User: What surface does this 77-residue minibinder cover on its target, amidophosphoribosyltransferase from a Planctomycetota bacterium?

The target, possibly a single domain of the protein: MHTEMPCDAGAIIKCPVCRATQAARQVCRRCSADLALLVRVNNSSLAARRRLAEAVAAGDDVAQARLRRYLRWLHG

The starting binder: MEELRKFVKKLPDPEKAKRLEKIVDELEARGKGPLLKNPAEQAVWLKEEAKKNGVDVTEEELAEAFFEVLKEKAENP

In silico complex, binder last:
């Protein structure tokens, strides 16, 4: 089963509205803010990190630069 | 606040975009913008702020706008 990654079980989200921490969920357990975008972004970041590792191994400098920019913007 | 304005411009509903742009302008003038550096956190924060002002940005609208901005940033250094 490749659909259930270990990071899902350990994924922790900090709500940007009330700063409460919780396991990944669609709605903040404390203030009910919609966290769906943060969940999607976290998954995209993991995929991009895997693709970056592949680009580095392949020596693909163009892909590497693009993915590093993507991750830099995504994480602030 | 320039990043938030780019996000607002990508919203599919131009009436919501116009109202949110005004909200962003007001926040910038007061220095009340989010201290968050993470763009996704800023977007979630803005959605909640818009709701307080009577603008309901759906999760689908938020995600579409966010990933359009991200795509542009990845392609334009």
């Amino acid at each position: 089963m490749h659909t259930e990654m270990p990071c899902d079980a350990g994924a922790i989200i900090k709500c940007p509205v009330c700063r409460a921490t919780q396991a990944a969920r669609q709605v903040c357990r404390r203030c009910s803010a919609d966290l769906a975008l943060l969940v999607r972004v976290n998954n995209s970041s993991l995929a991009a990190r895997r693709r970056l590792a592949e680009a580095v191994a392949a020596g693909d400098d163009v892909a590497q630069a693009r993915l590093r920019r993507y991750l830099r913007w995504l994480h602030g | 606040m320039e990043e938030l304005r780019k996000f607002v411009k990508k919203l599919p509903d131009p009436e919501k975009a116009k109202r949110l742009e005004k909200i962003v302008d007001e926040l910038e003038a007061r220095g009340k913008g989010p201290l968050l550096k993470n763009p996704a956190e800023q977007a979630v924060w803005l959605k909640e702020e818009a709701k307080k002002n009577g603008v309901d940005v759906t999760e689908e609208e938020l995600a579409e706008a966010f990933f359009e901005v991200l795509k542009e940033k990845a392609e334009n250094p």

Expert: It covers a hydrophobic patch formed by the target's helical residues L37, L38, V41, Y70, W73 and L74, along with P16 and V17 in a loop. The target's D34, R40 and R69 add charge. The binder meets this surface mainly through helices 3 and 4 and the loop before helix 3. All structures here are computed, so every effect on binding is a prediction, not a measurement.

User: Each round builds on the best design so far, the incumbent. What happens with A43V, F67W and P77N in the binder?

Expert: Predicted affinity is about the same, and the starting design stays the incumbent. Position 43 still only grazes target L37, and position 77 still meets target R69. The new tryptophan keeps the phenylalanine's contact with target V41 but not with R40. Other contacts shift too, including the loss of binder A74's backbone hydrogen bond to target R69, with little net effect.

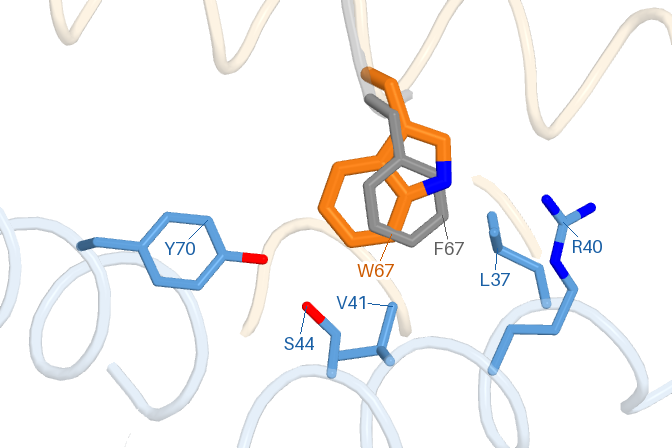
F67W beside target R40 and V41, with the old side chain gray, the new one orange and target residues blue. Dashes in these pictures mark polar contacts in a single prediction; some don't hold up in repeat predictions, and the text doesn't count them.

User: How about A40E, A63W and V69I?

Expert: They lower predicted affinity. Binder A40 originally rests on target V41, A63 skims target L37 and R40, and V69 meets target W73. The variant has no reliable placement, so its contacts are unknown. A charge facing hydrophobic surface or the tryptophan's bulk could be responsible.

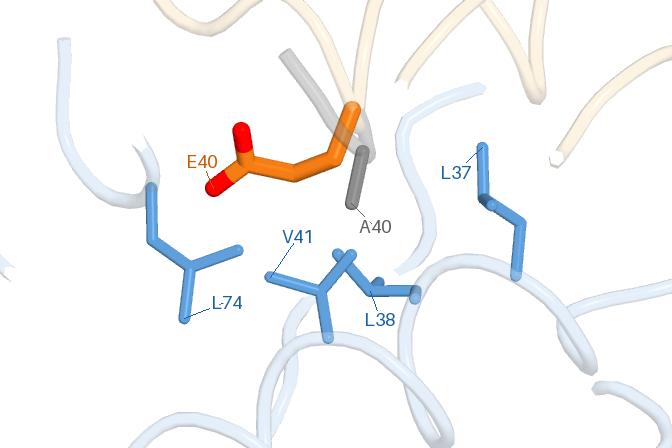
A40E with target L37, L38, V41 and L74.

User: What do L70Y and P77G do?

Expert: Predicted affinity hardly moves, so neither is kept. The binder's new tyrosine lies against target Y70 and W73 as the leucine does, while glycine gives up most of the proline's contact with target R69. A larger, aromatic side chain seems acceptable at position 70.

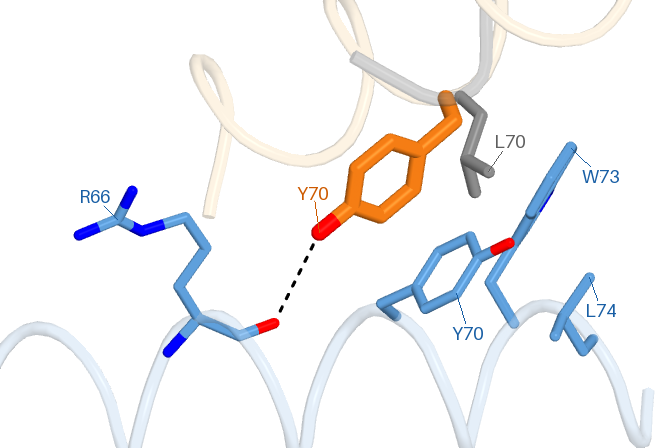
Binder change L70Y near target Y70, W73 and L74.

User: And K37E, P39I and F66I?

Expert: Predicted affinity is lower. In the incumbent, K37 brushes target G76, P39 meets target W73, and F66 spans target L37, V41, W73 and L74. The variant's binding mode is uncertain. Losing that spanning ring is a plausible cause, but this round cannot separate the changes.

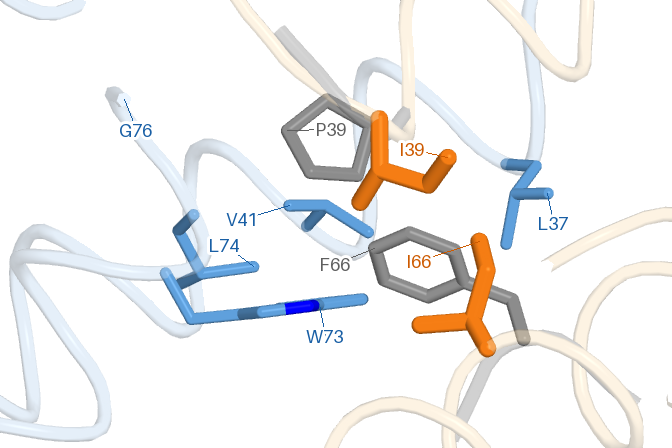
F66I and P39I with target L37, V41, W73 and L74.

User: What about A40F with V44M?

Expert: This pair has far lower predicted affinity. Binder A40 faces target V41, and binder V44 fits against target P16, L37 and L38. No dependable complex emerges with the replacements, which may be too large for this face of helix 3.

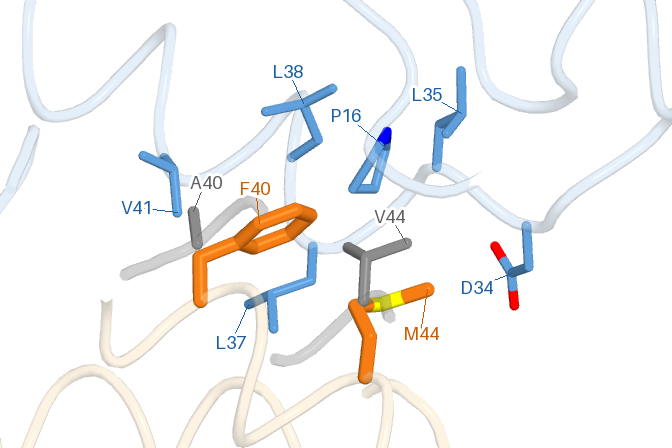
A40F and V44M with target P16, L37, L38 and V41.

User: How do N38E, W45F and K73E fare?

Expert: Predicted affinity is higher, making this the incumbent. In the binder's loop, N38 hydrogen-bonds to the backbone of target L74, whereas E38 hydrogen-bonds to target H75 and lies against it. On helix 3, W45 only grazes target P16, while F45 settles on target V17. Binder position 73 touches target W73 with either charge. Both new contacts could help, though neither is tested alone here.

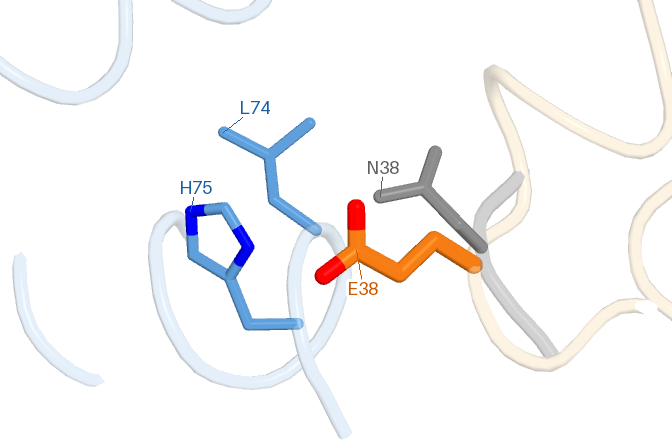
N38E beside target L74 and H75.

User: From there, what follows from E38N, F66I and F67L?

Expert: Much lower predicted affinity. The changes remove the glutamate that bonds to target H75 and both rings covering target L37 and V41. The variant cannot be placed with confidence, so blaming lost bonding and packing is an inference.

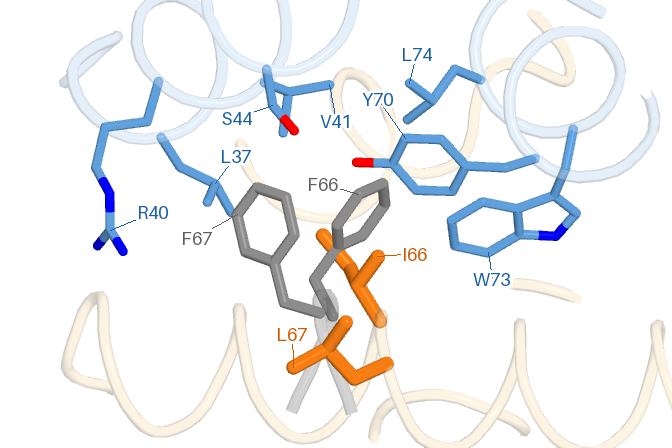
F66I and F67L with target L37, R40, V41, W73 and L74.

User: And V44I, A63D and F66Y?

Expert: Predicted affinity is far lower. Binder I44 adds target L35 and L38 to the valine's P16 contact. D63 forms a salt bridge with target R40, which the alanine only skims, but binder E59 loses its own bridge and sits near the like-charged target D34. Y66 keeps target L37 and V41 while losing W73 and L74. The added contacts may come at the cost of shifting the interface.

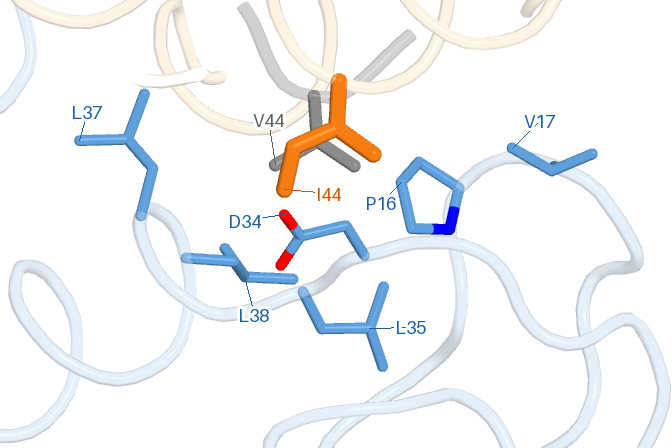
V44I with target P16, L35 and L38.

User: What is the result of F7I and E48N?

Expert: Predicted affinity is far higher, and both changes carry forward. On helix 1, F7 has no steady target contact, but I7 reaches target W73. N48 keeps the glutamate's contact with target V17, while dropping target A33 and a hydrogen bond to the backbone of D34. Better packing at W73 or less negative charge near D34 might explain the gain, but the contacts do not settle it.

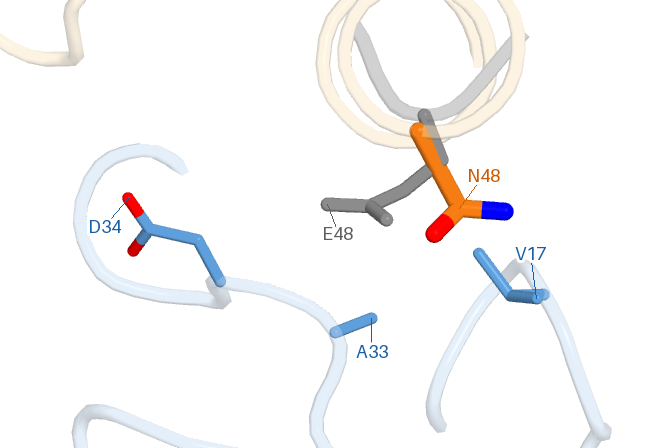
E48N near target V17, A33 and D34.

User: What does A40V do alone?

Expert: It gives higher predicted affinity and joins the incumbent. Alanine touches only target V41, while valine reaches L37 and L38 as well. The small branched side chain probably fills spare hydrophobic space, outweighing the loss of binder L36's contact with target P16 and binder E59's salt bridge to target R40.

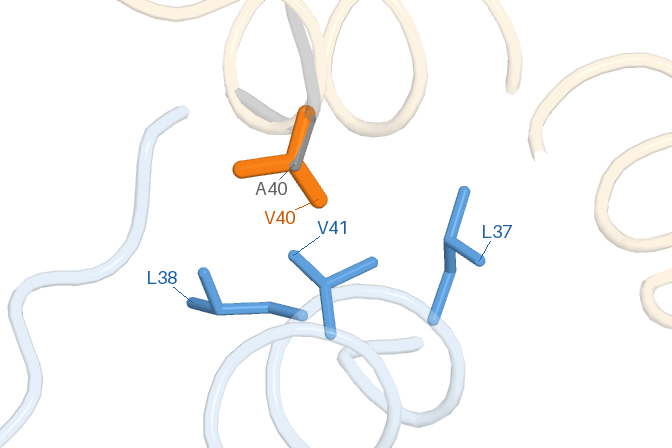
A40V with target L37, L38 and V41.

User: How about E38D with L70E?

Expert: Predicted affinity ends up much lower. The incumbent's E38 bonds to target H75, and its L70 lies on target Y70, W73 and L74. There is no trustworthy structure for the variant. Shortening one side chain and putting a charge against hydrophobic residues could each hurt.

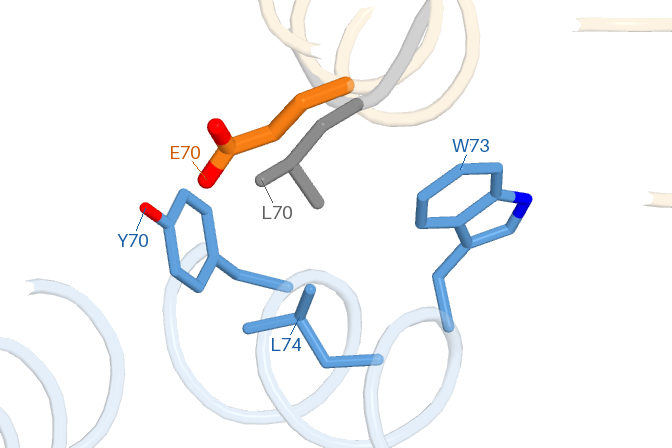
L70E laid onto the earlier design's pose, with target Y70, W73 and L74.

User: And E73Y?

Expert: Predicted affinity is essentially unchanged, so the incumbent stands. Tyrosine keeps the contact with target W73, adds one with R69 and hydrogen-bonds to R72. Elsewhere, binder E3 hydrogen-bonds to target W73, and E59 regains its bridge to target R40. Extra contacts do not necessarily mean tighter predicted binding.

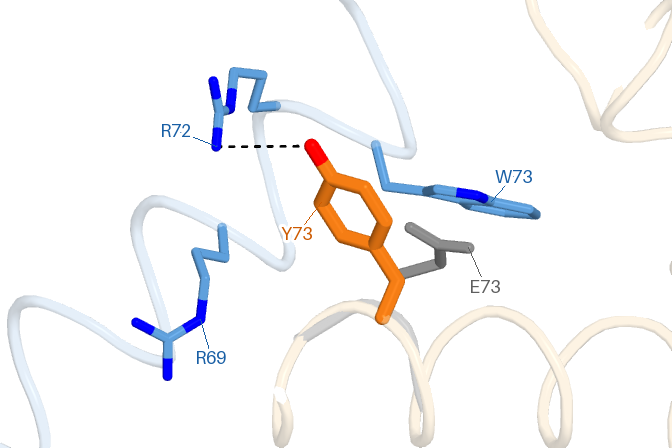
E73Y beside target R69, R72 and W73.

User: What about E38D by itself?

Expert: That change alone makes predicted affinity far lower. Glutamate hydrogen-bonds to target H75 and rests against it, whereas aspartate scarcely reaches L74 or H75. The charge is the same and the chain is one methylene shorter, which suggests that reach matters here.

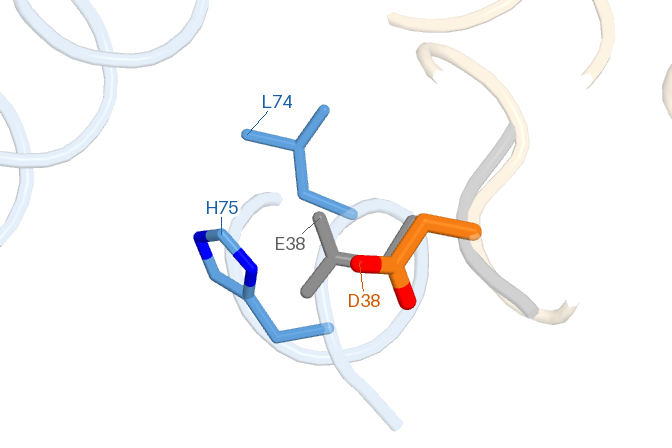
E38D with target L74 and H75.

User: What happens with V40F, F66V and F67L?

Expert: Predicted affinity is sharply lower. All three original side chains converge on target V41, with V40 and F66 also covering target L37. The variant finds no convincing position. Crowding from helix 3 and thinner packing from helix 4 are both possible reasons.

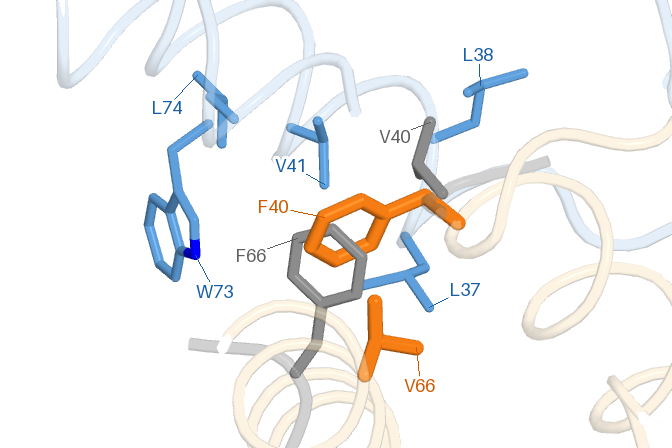
V40F and F66V with target L37, L38, V41, W73 and L74.

User: And F66I on its own?

Expert: It has far lower predicted affinity. The phenylalanine links L37 and V41 on one target helix with W73 and L74 on another. The variant's contacts cannot be read reliably, but the shorter, branched isoleucine probably cannot span that gap. This may also contribute to the earlier rounds containing F66I.

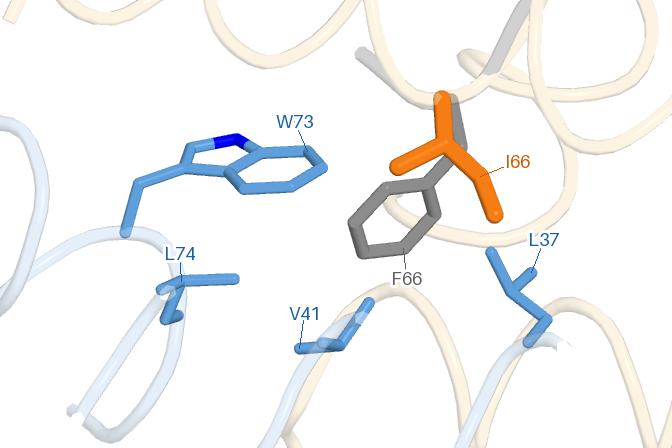
F66I laid onto the earlier design's pose, with target L37, V41, W73 and L74.

User: How do A63E and V69S turn out?

Expert: Predicted affinity is much lower. Where alanine hardly touches, E63 meets target L37 and forms a salt bridge with R40. However, S69 loses the valine's contact with target W73, and binder E3, P39 and F66 lose that tryptophan too. The bridge seems a poor trade for this packing, though either change could drive the shift.

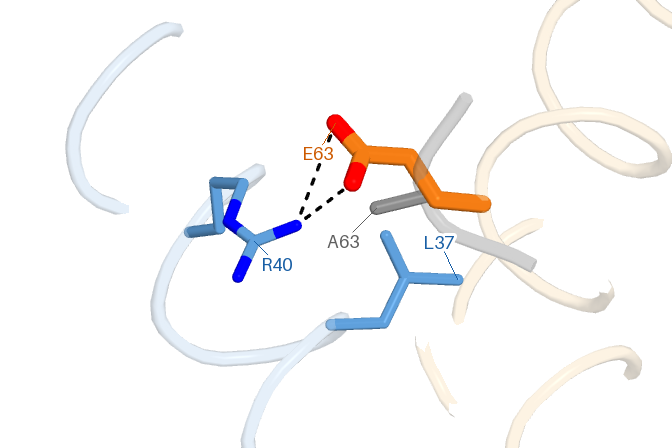
A63E beside target L37 and R40.

User: What does V44H do?

Expert: It leaves predicted affinity far lower. Histidine keeps the valine's contact with target P16 and adds L37. Meanwhile, binder E38 loses its hydrogen bond to target H75, F45 leaves target V17, and K47 loses its salt bridge to target D34. The larger, polar ring may push the binder out of register.

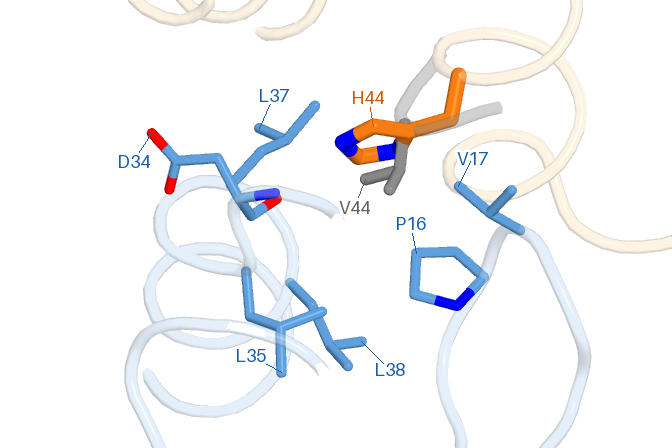
V44H with target P16, V17, D34 and L37.

User: And E41T with V69I?

Expert: Predicted affinity comes out far lower. Binder position 41 still meets target P16, and position 69 still meets target W73, so the contacts do not explain the result.

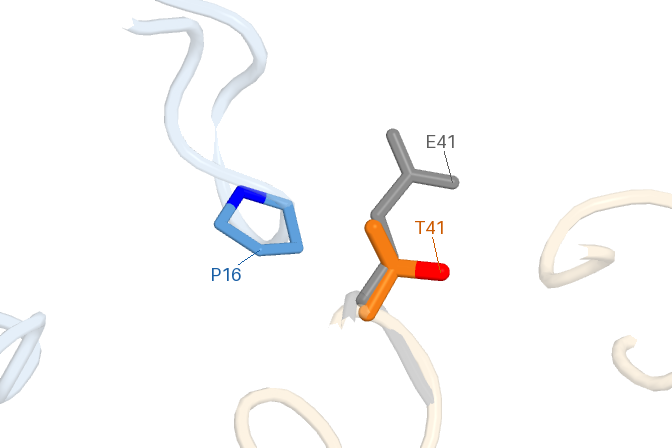
E41T beside target P16.

User: Which design is best overall?

Expert: The incumbent from the A40V round, carrying F7I, N38E, A40V, W45F, E48N and K73E. Its predicted affinity is far higher than the starting design's, and its interface is modeled with confidence.

Its sequence: MEELRKIVKKLPDPEKAKRLEKIVDELEARGKGPLLKEPVEQAVFLKNEAKKNGVDVTEEELAEAFFEVLKEEAENP

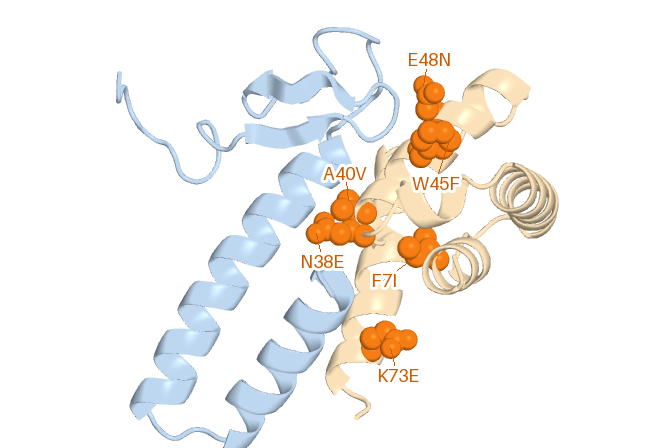
The whole final complex, with the target pale blue, the binder pale orange and side chains that differ from the start as orange spheres.

User: So what does this target want from a binder?

Expert: The predictions favor closely fitted hydrophobic side chains and a polar contact of the right length. The clearest evidence supports phenylalanine at binder position 66, spanning target L37, V41, W73 and L74; valine at 40, against target L37, L38 and V41; valine rather than histidine at 44, on target P16; and glutamate at 38, long enough to reach target H75.

Support is less direct for binder P39, V69 and L70 around target W73, F45 and N48 on target V17, and K47 paired with target D34. I7 arrives together with N48, but its W73 contact does not persist in the final model. Binder positions 67, 70 and 73 appear to tolerate larger aromatic side chains without benefit.

The predictions disfavor shortening binder E38 or replacing F66 with isoleucine. Rounds with combined changes also caution against phenylalanine at 40, larger residues at 44, substitutions at 69, and acidic side chains at 40, 63 or 70. An added salt bridge or hydrogen bond appears worth less than keeping the hydrophobic patch snugly covered.